Engineer: How does a small helical protein grip a site where exposed hydrophobic side chains sit beside charges of both signs? The target is a C_GCAxxG_C_C family protein from Clostridia.

Target sequence: MGYGSELSNCAEEFMKQGDNCCEAVVRAANKVWNLELAPEAIAVTSLFKEGMDSGCTCGALVGMVMISGILKNRYGHSLNDKLAADLTSRFRTKFGSTCCRVICKQRSLWEKISRQGCIALTAKTAGMLEEVWADVRNNADQNLRDHTHAQ

Starting binder, 77 residues: SKLSEEEMMRYMREIVVLYLEAEEAPDYSEEIEYISAAQALFNQLMKEVGIDEEELAEFQEEMKKLFDEILEELKNQ

Backbone model:
């Protein structure tokens, strides 16, 4: 319970239930932000495990890009055409590579066998997704608060 | 715990063997298969040990040390 973001915590829980990294990021965003994604949009994530079983590109990054594509289409983003490059850059800076096989080589025996490495990476990626979209999320929250009288 | 020390050590040695097989795998797909098998045994071990949440952090630190010791032993064979 310790990543400091609702999206991160939700993605962590999905990983603990057995989701792959891509699925966990997409399902966390869908649930926390109530995106109402069709079941097939979730199903698309199924082949993005373990870098498409080939070690690259990491499924968590793919999931973050997928959700960002949906949000950009719905609401726009100030980075517009540079958004995907920004997301990839954030991921590479945080983890050193966009490739699962490279990132996994840095993990200890413990991190690999307990899945703690994959779970932590996925939760942190969900946190990046939340940060990148903070302004859009805050505006949506403000509109909801403007329509309620509750404290 | 429900496991004898001998049973726990057998689990842990088998997990390390699978990890080492993954390290020597010829491709990433085979590496993933070995790691997945190691993870499955690890999950079974944790279930059978039955550790409560208050003791979990300390228990995990001791397990990490034991795994590292077994790893070093087997790499020198």
């Amino acid at each position: 319970m310790g990543y400091g973001s609702e999206l991160s915590n939700c993605a962590e829980e999905f990983m603990k239930q057995g989701d792959n990294c891509c699925e966990a990021v997409v399902r966390a965003a869908n649930k926390v932000w109530n995106l109402e994604l069709a079941p097939e949009a979730i199903a698309v994530t199924s082949l993005f495990k373990e870098g498409m079983d080939s070690g690259c590109t990491c499924g968590a990054l793919v999931g973050m890009v997928m959700i960002s594509g949906i949000l950009k289409n719905r609401y726009g983003h100030s980075l517009n055409d540079k958004l995907a490059a920004d997301l990839t850059s954030r991921f590479r800076t945080k983890f050193g590579s966009t490739c699962c096989r490279v990132i996994c080589k840095q993990r200890s025996l413990w991190e690999k066998i307990s899945r703690q490495g994959c779970i932590a990476l996925t939760a942190k990626t969900a946190g990046m997704l939340e940060e990148v979209w903070a302004d859009v999320r805050n505006n949506a929250d403000q509109n909801l608060r403007d329509h309620t009288h509750a404290q | 715990s429900k496991l004898s020390e001998e049973e726990m050590m057998r689990y842990m040695r088998e997990i390390v063997v699978l990890y080492l097989e993954a390290e020597e795998a010829p491709d990433y797909s085979e590496e993933i298969e070995y790691i997945s098998a190691a993870q499955a045994l690890f999950n079974q071990l944790m279930k059978e040990v039955g550790i409560d949440e208050e003791e979990l952090a300390e228990f995990q630190e001791e397990m990490k040390k034991l795994f590292d010791e077994i790893l070093e032993e087997l790499k020198n064979q």

Analyst: Every structure and outcome here is a computed prediction, unchecked by experiment. The binder's first and third helices surround the target's L109, W110 and I113, while its second runs past the target's E50, D53, K112 and R115.

Engineer: On the binder's third helix, K64 touches the target's W110, and F67 covers L109, W110 and I113. Is K64L/F67Y predicted to bind more strongly or more weakly?

Analyst: Far more weakly, by prediction. L64 still meets W110, but Y67 keeps only L109, which the binder's L71 loses. A hydroxyl may suit this greasy patch poorly, though either substitution could be responsible.

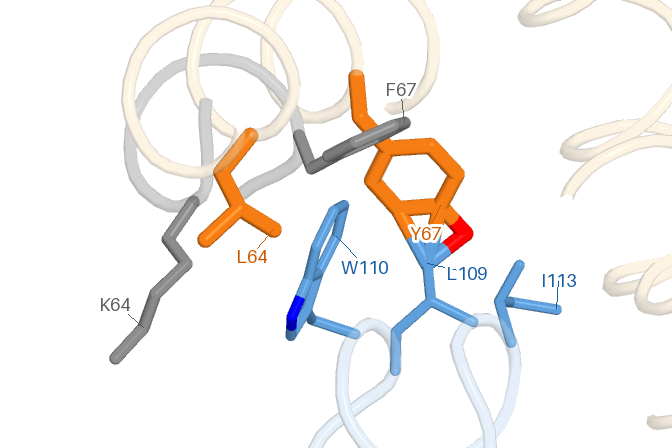
K64L/F67Y beside the target's L109, W110 and I113, with old side chains gray, new ones orange and target residues blue. In every panel, a dashed line is a polar contact in that particular model; the description keeps to bonds found in a majority of the models.

Engineer: E23, on the first helix, has no steady contact. Q39, on the second, hydrogen-bonds to the target's K112 backbone and touches I113 and R115. Is E23I/Q39E expected to bind less well than the running best?

Analyst: Yes, it is predicted to bind much less well. The binder shifts, I23 grazes L109, and F42 loses the target's W110, I113 and S114. Glutamate cannot donate the amide's hydrogen bond, and it lands near the target's E50, probably adding repulsion.

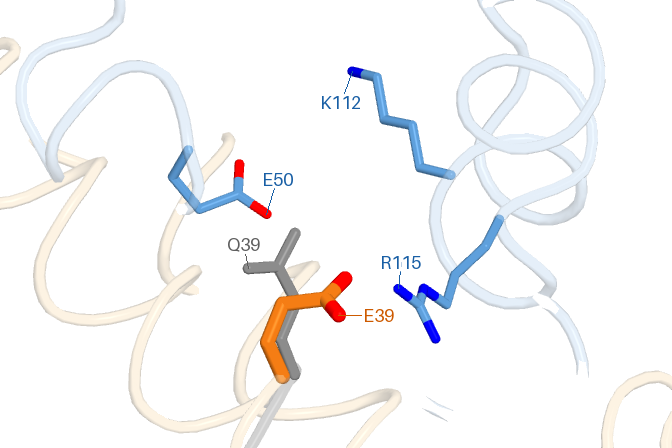
Q39E with the target's E50, K112 and R115, the old binder overlaid on the new pose.

Engineer: Q60 and K64 both lie against the target's W110 from the third helix. If built, would Q60T/K64F beat the running best?

Analyst: It is predicted to fall far short. Both new residues still touch W110, so the contacts don't explain the drop.

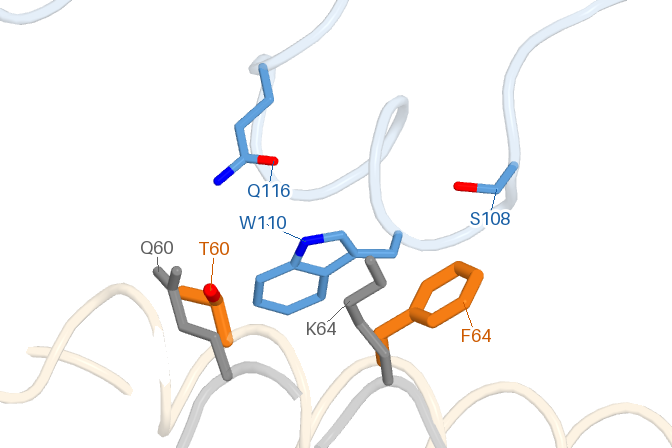
Q60T/K64F near the target's S108, W110 and Q116.

Engineer: I32, on the second helix, rests on the target's E50 and D53. Is I32H/Q60V, which again alters that W110 contact, likely to be stickier?

Analyst: No, it is predicted to be much less sticky, and no reliable binding arrangement emerges. Valine, like threonine, branches near the backbone and favors helices less than glutamine, but H32 could equally be the cause.

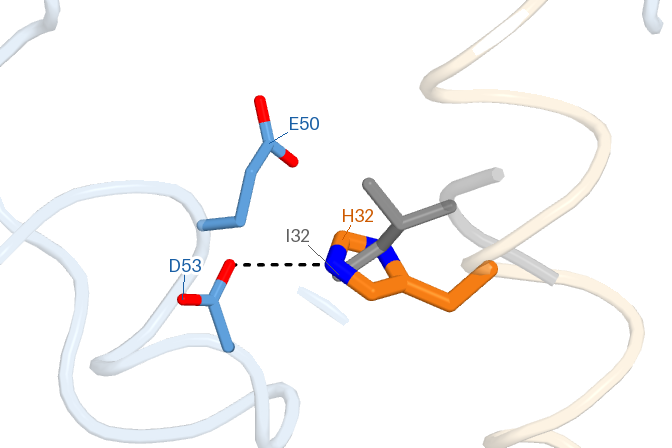
I32H beside the target's E50 and D53.

Engineer: Neither S36 on the second helix nor L66 on the third steadily touches the target. How would S36H/L66E change engagement?

Analyst: It is predicted to strengthen it, so this candidate becomes the running best. H36 reaches the target's E50, packing against it and forming a hydrogen bond. That plausibly explains the gain, although E66, still without a partner, could help indirectly.

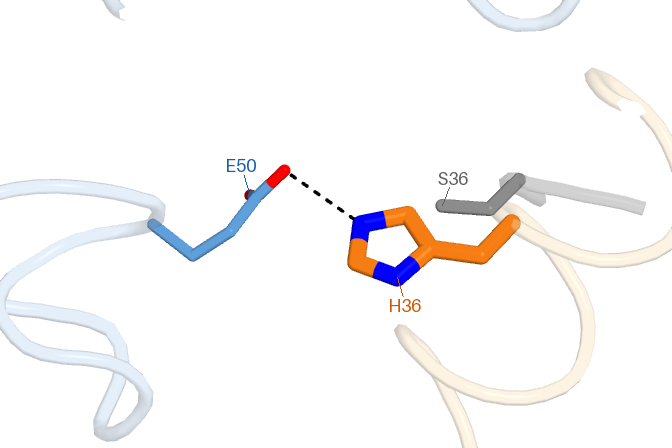
S36H beside the target's E50.

Engineer: Y28, on the second helix, now hydrogen-bonds to the target's E50 and lies across D53, S54, G55 and R101. F67 still covers the hydrophobic patch. What does Y28Q/F67N do to predicted binding strength?

Analyst: Predicted strength falls sharply, with no dependable placement of the binder. Trading two broad rings for smaller polar amides probably removes too much packing.

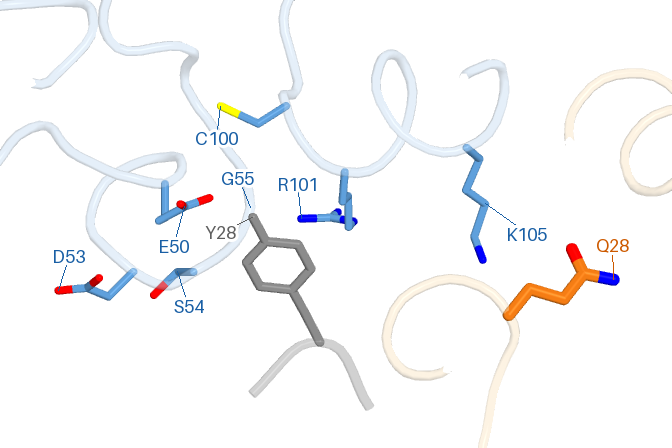
Y28Q overlaid on the earlier design's pose, near target residues including E50, D53, S54, G55 and R101.

Engineer: A25S/F67Y pairs a loop position that touches nothing with that same phenylalanine. Is it modelled as stronger or weaker than the running best?

Analyst: Much weaker, by prediction. S25 finds no partner, and Y67 keeps L109 and W110 but loses I113. Both tyrosine candidates fare badly, which suggests the hydroxyl is unwelcome, though neither isolates it.

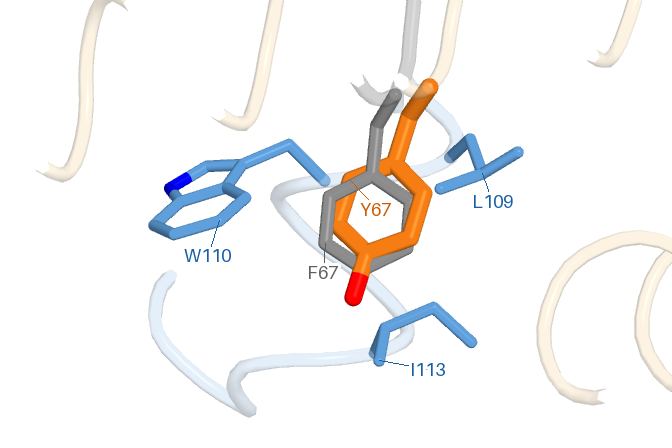
F67Y against the target's L109, W110 and I113.

Engineer: I32 now touches only the target's E50, and N43, further along the second helix, has no steady contact. Is weaker binding predicted for I32R/N43D?

Analyst: No, better binding is predicted, and both substitutions join the running best. R32 forms salt bridges with the target's E50 and D53 and hydrogen-bonds to the D53 backbone, while D43 pairs with R115. These matched charges seem to outweigh R32's closeness to the target's K49 and the loss of the Y28 bond to E50 and the F67 contact with I113.

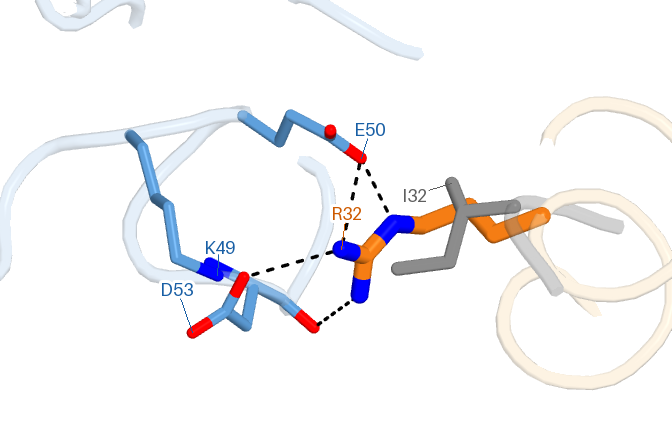
I32R among the target's K49, E50 and D53.

Engineer: S29, on the second helix, has no steady contact, and Q60 touches the target's W110. Would S29D/Q60E outdo the running best?

Analyst: Probably not; they are predicted to be even, so it isn't kept. D29 only brushes the target's D53. E60 still lies against W110, presumably using the same short carbon stretch as glutamine.

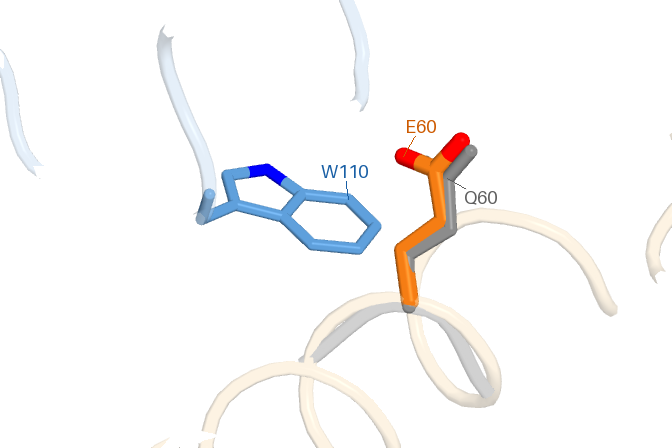
Q60E beside the target's W110.

Engineer: M8 on the first helix and E33 on the second have no lasting target contacts. Is M8E/E33R likely to be stickier?

Analyst: No, its predicted grip is unchanged. Neither new charge finds a target partner, and the running best stands.

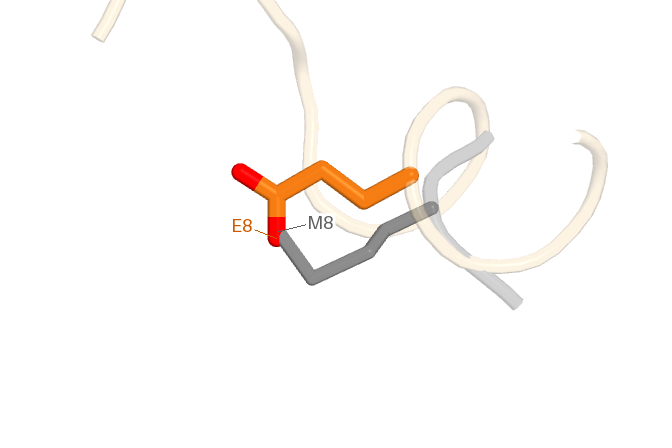
M8E, with no target residue near enough to draw.

Engineer: Y28 lies on the target's S54, G55 and R101, and Q39 still bonds to the K112 backbone. How would Y28E/Q39D affect engagement?

Analyst: The prediction is a large weakening. E28 forms a salt bridge with R101 but leaves S54 and G55, and D39 loses steady contact altogether. A salt bridge between the binder's E23 and the target's K112 also disappears. One new charge pair apparently cannot repay these losses.

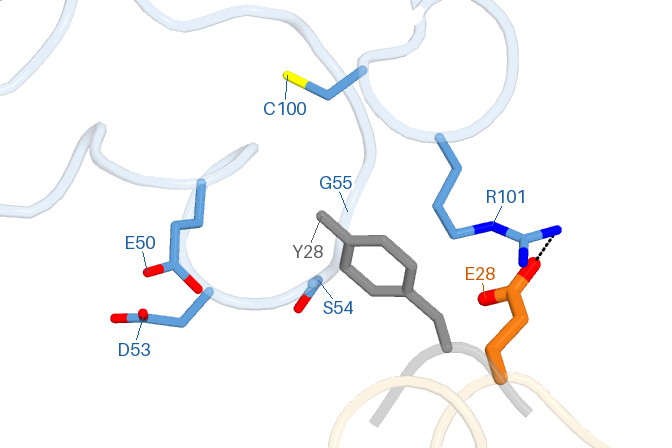
Y28E near target residues including S54, G55 and R101.

Engineer: K2 sits in a loop without target contact, and I35, on the second helix, just grazes the target's K112. What is the impact of K2N/I35L?

Analyst: Predicted binding strength is essentially unaffected, so neither is kept. N2 touches nothing. L35 settles against K112 while R32 loses its packing on E50, perhaps an even trade.

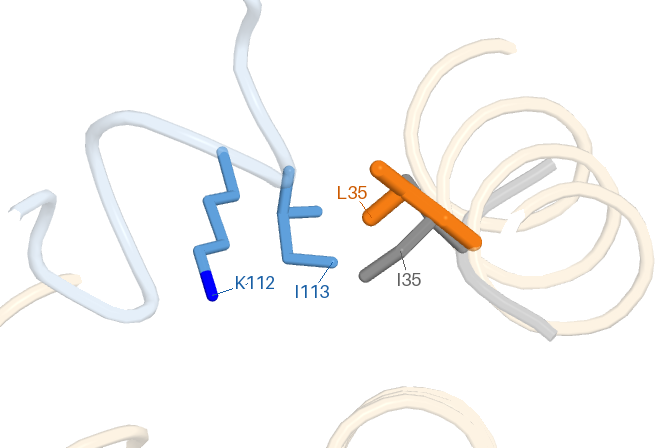
I35L near the target's K112 and I113.

Engineer: R32 bridges the target's E50 and D53, and F67 touches L109 and W110. Is R32Q/F67L predicted to be the stronger binder or the weaker?

Analyst: Neither; it is predicted to bind equivalently, and the running best stays. Q32 hydrogen-bonds to E50, and L67 keeps both hydrophobic contacts. Unless opposing effects cancel, position 32 needs no charge and position 67 no ring.

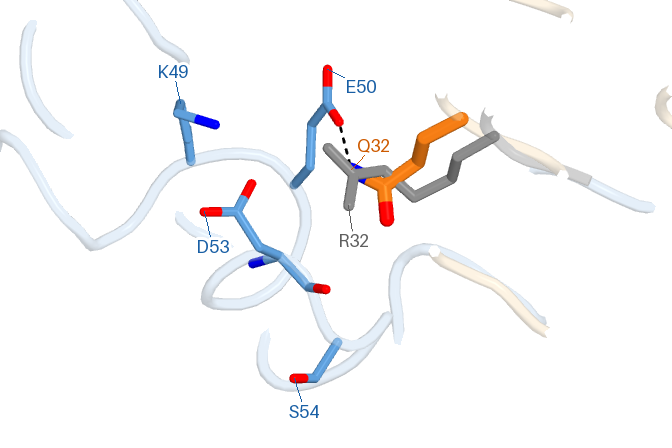
R32Q near the target's K49, E50, D53 and S54.

Engineer: V16, on the first helix, touches the target's L109, and D43 pairs with R115. Is V16F/D43Q expected to bind less well?

Analyst: Yes, far weaker binding is predicted. F16 still touches L109, but Q43 has no steady partner. The lost salt bridge is a plausible cause, as is crowding by the larger ring.

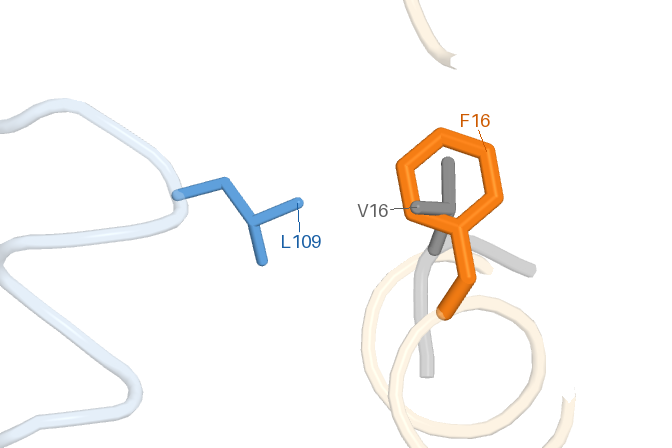
V16F beside the target's L109.

Engineer: I35 skims the target's K112, and H36 hydrogen-bonds to E50. If built, would I35W/H36Y beat the running best?

Analyst: It is predicted to trail by a wide margin. W35 reaches the target's C104 and F67 regains I113, but Y36 touches E50 without the hydrogen bond, and R32 loses its salt bridge there. The bulkier rings probably disrupt the polar contacts around E50.

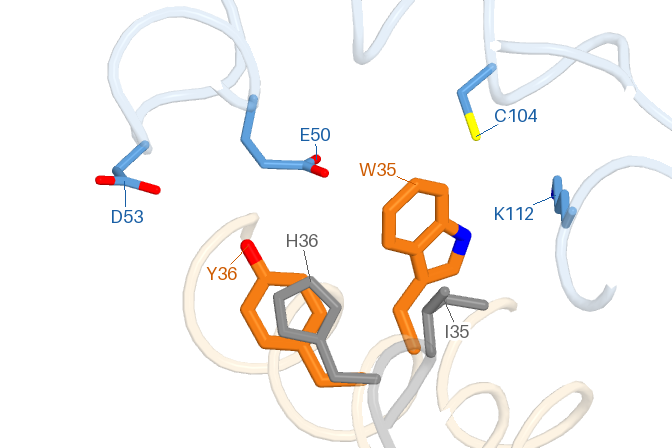
I35W/H36Y near the target's E50, D53, C104 and K112.

Engineer: Y19, on the first helix, lies against the target's L109 and K112, and Q60 against W110. Is Y19F/Q60L likely to be stickier?

Analyst: No, it is predicted to be about the same, so it isn't adopted. Both positions keep their contacts, though the E23 bridge to K112 is lost. Position 19 seems not to need its hydroxyl, and leucine at 60 fits the idea that branching near the backbone is what matters there.

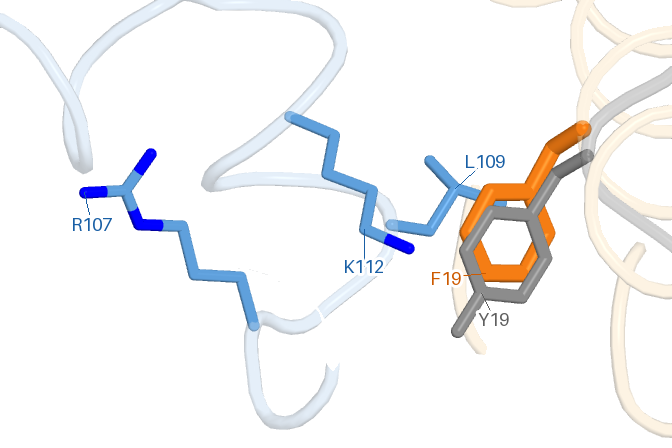
Y19F near the target's R107, L109 and K112.

Engineer: Which design comes out best overall?

Analyst: The one carrying I32R/S36H/N43D/L66E, which is predicted to bind better than the start, with a confidently modelled interface.

Final binder: SKLSEEEMMRYMREIVVLYLEAEEAPDYSEEREYIHAAQALFDQLMKEVGIDEEELAEFQEEMKKEFDEILEELKNQ

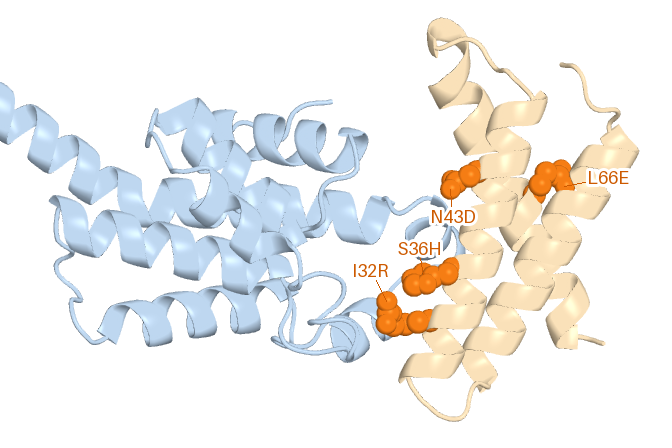
The whole final complex, with the target pale blue, the binder pale orange and side chains that differ from the start as orange spheres.

Engineer: What does this target want from a binder?

Analyst: The predictions favor a nonpolar cover for the target's L109, W110 and I113, supplied by the binder's I15, V16, Y19, F42, M63, F67 and L71. Phenylalanine or leucine suits position 67, and glutamine, glutamate or leucine suits 60.

Along the second helix, they favor Y28 across the target's S54, G55 and R101, arginine or glutamine at 32 and histidine at 36 facing E50, Q39 bonding to the K112 backbone, and aspartate at 43 opposite R115.

Since substitutions come in pairs, the warnings are inferences. The predictions argue against tyrosine or asparagine at 67, threonine or valine at 60, hydrophobic replacements for K64, acids at 39, losing the ring at 28, and bulkier rings at 16, 35 and 36.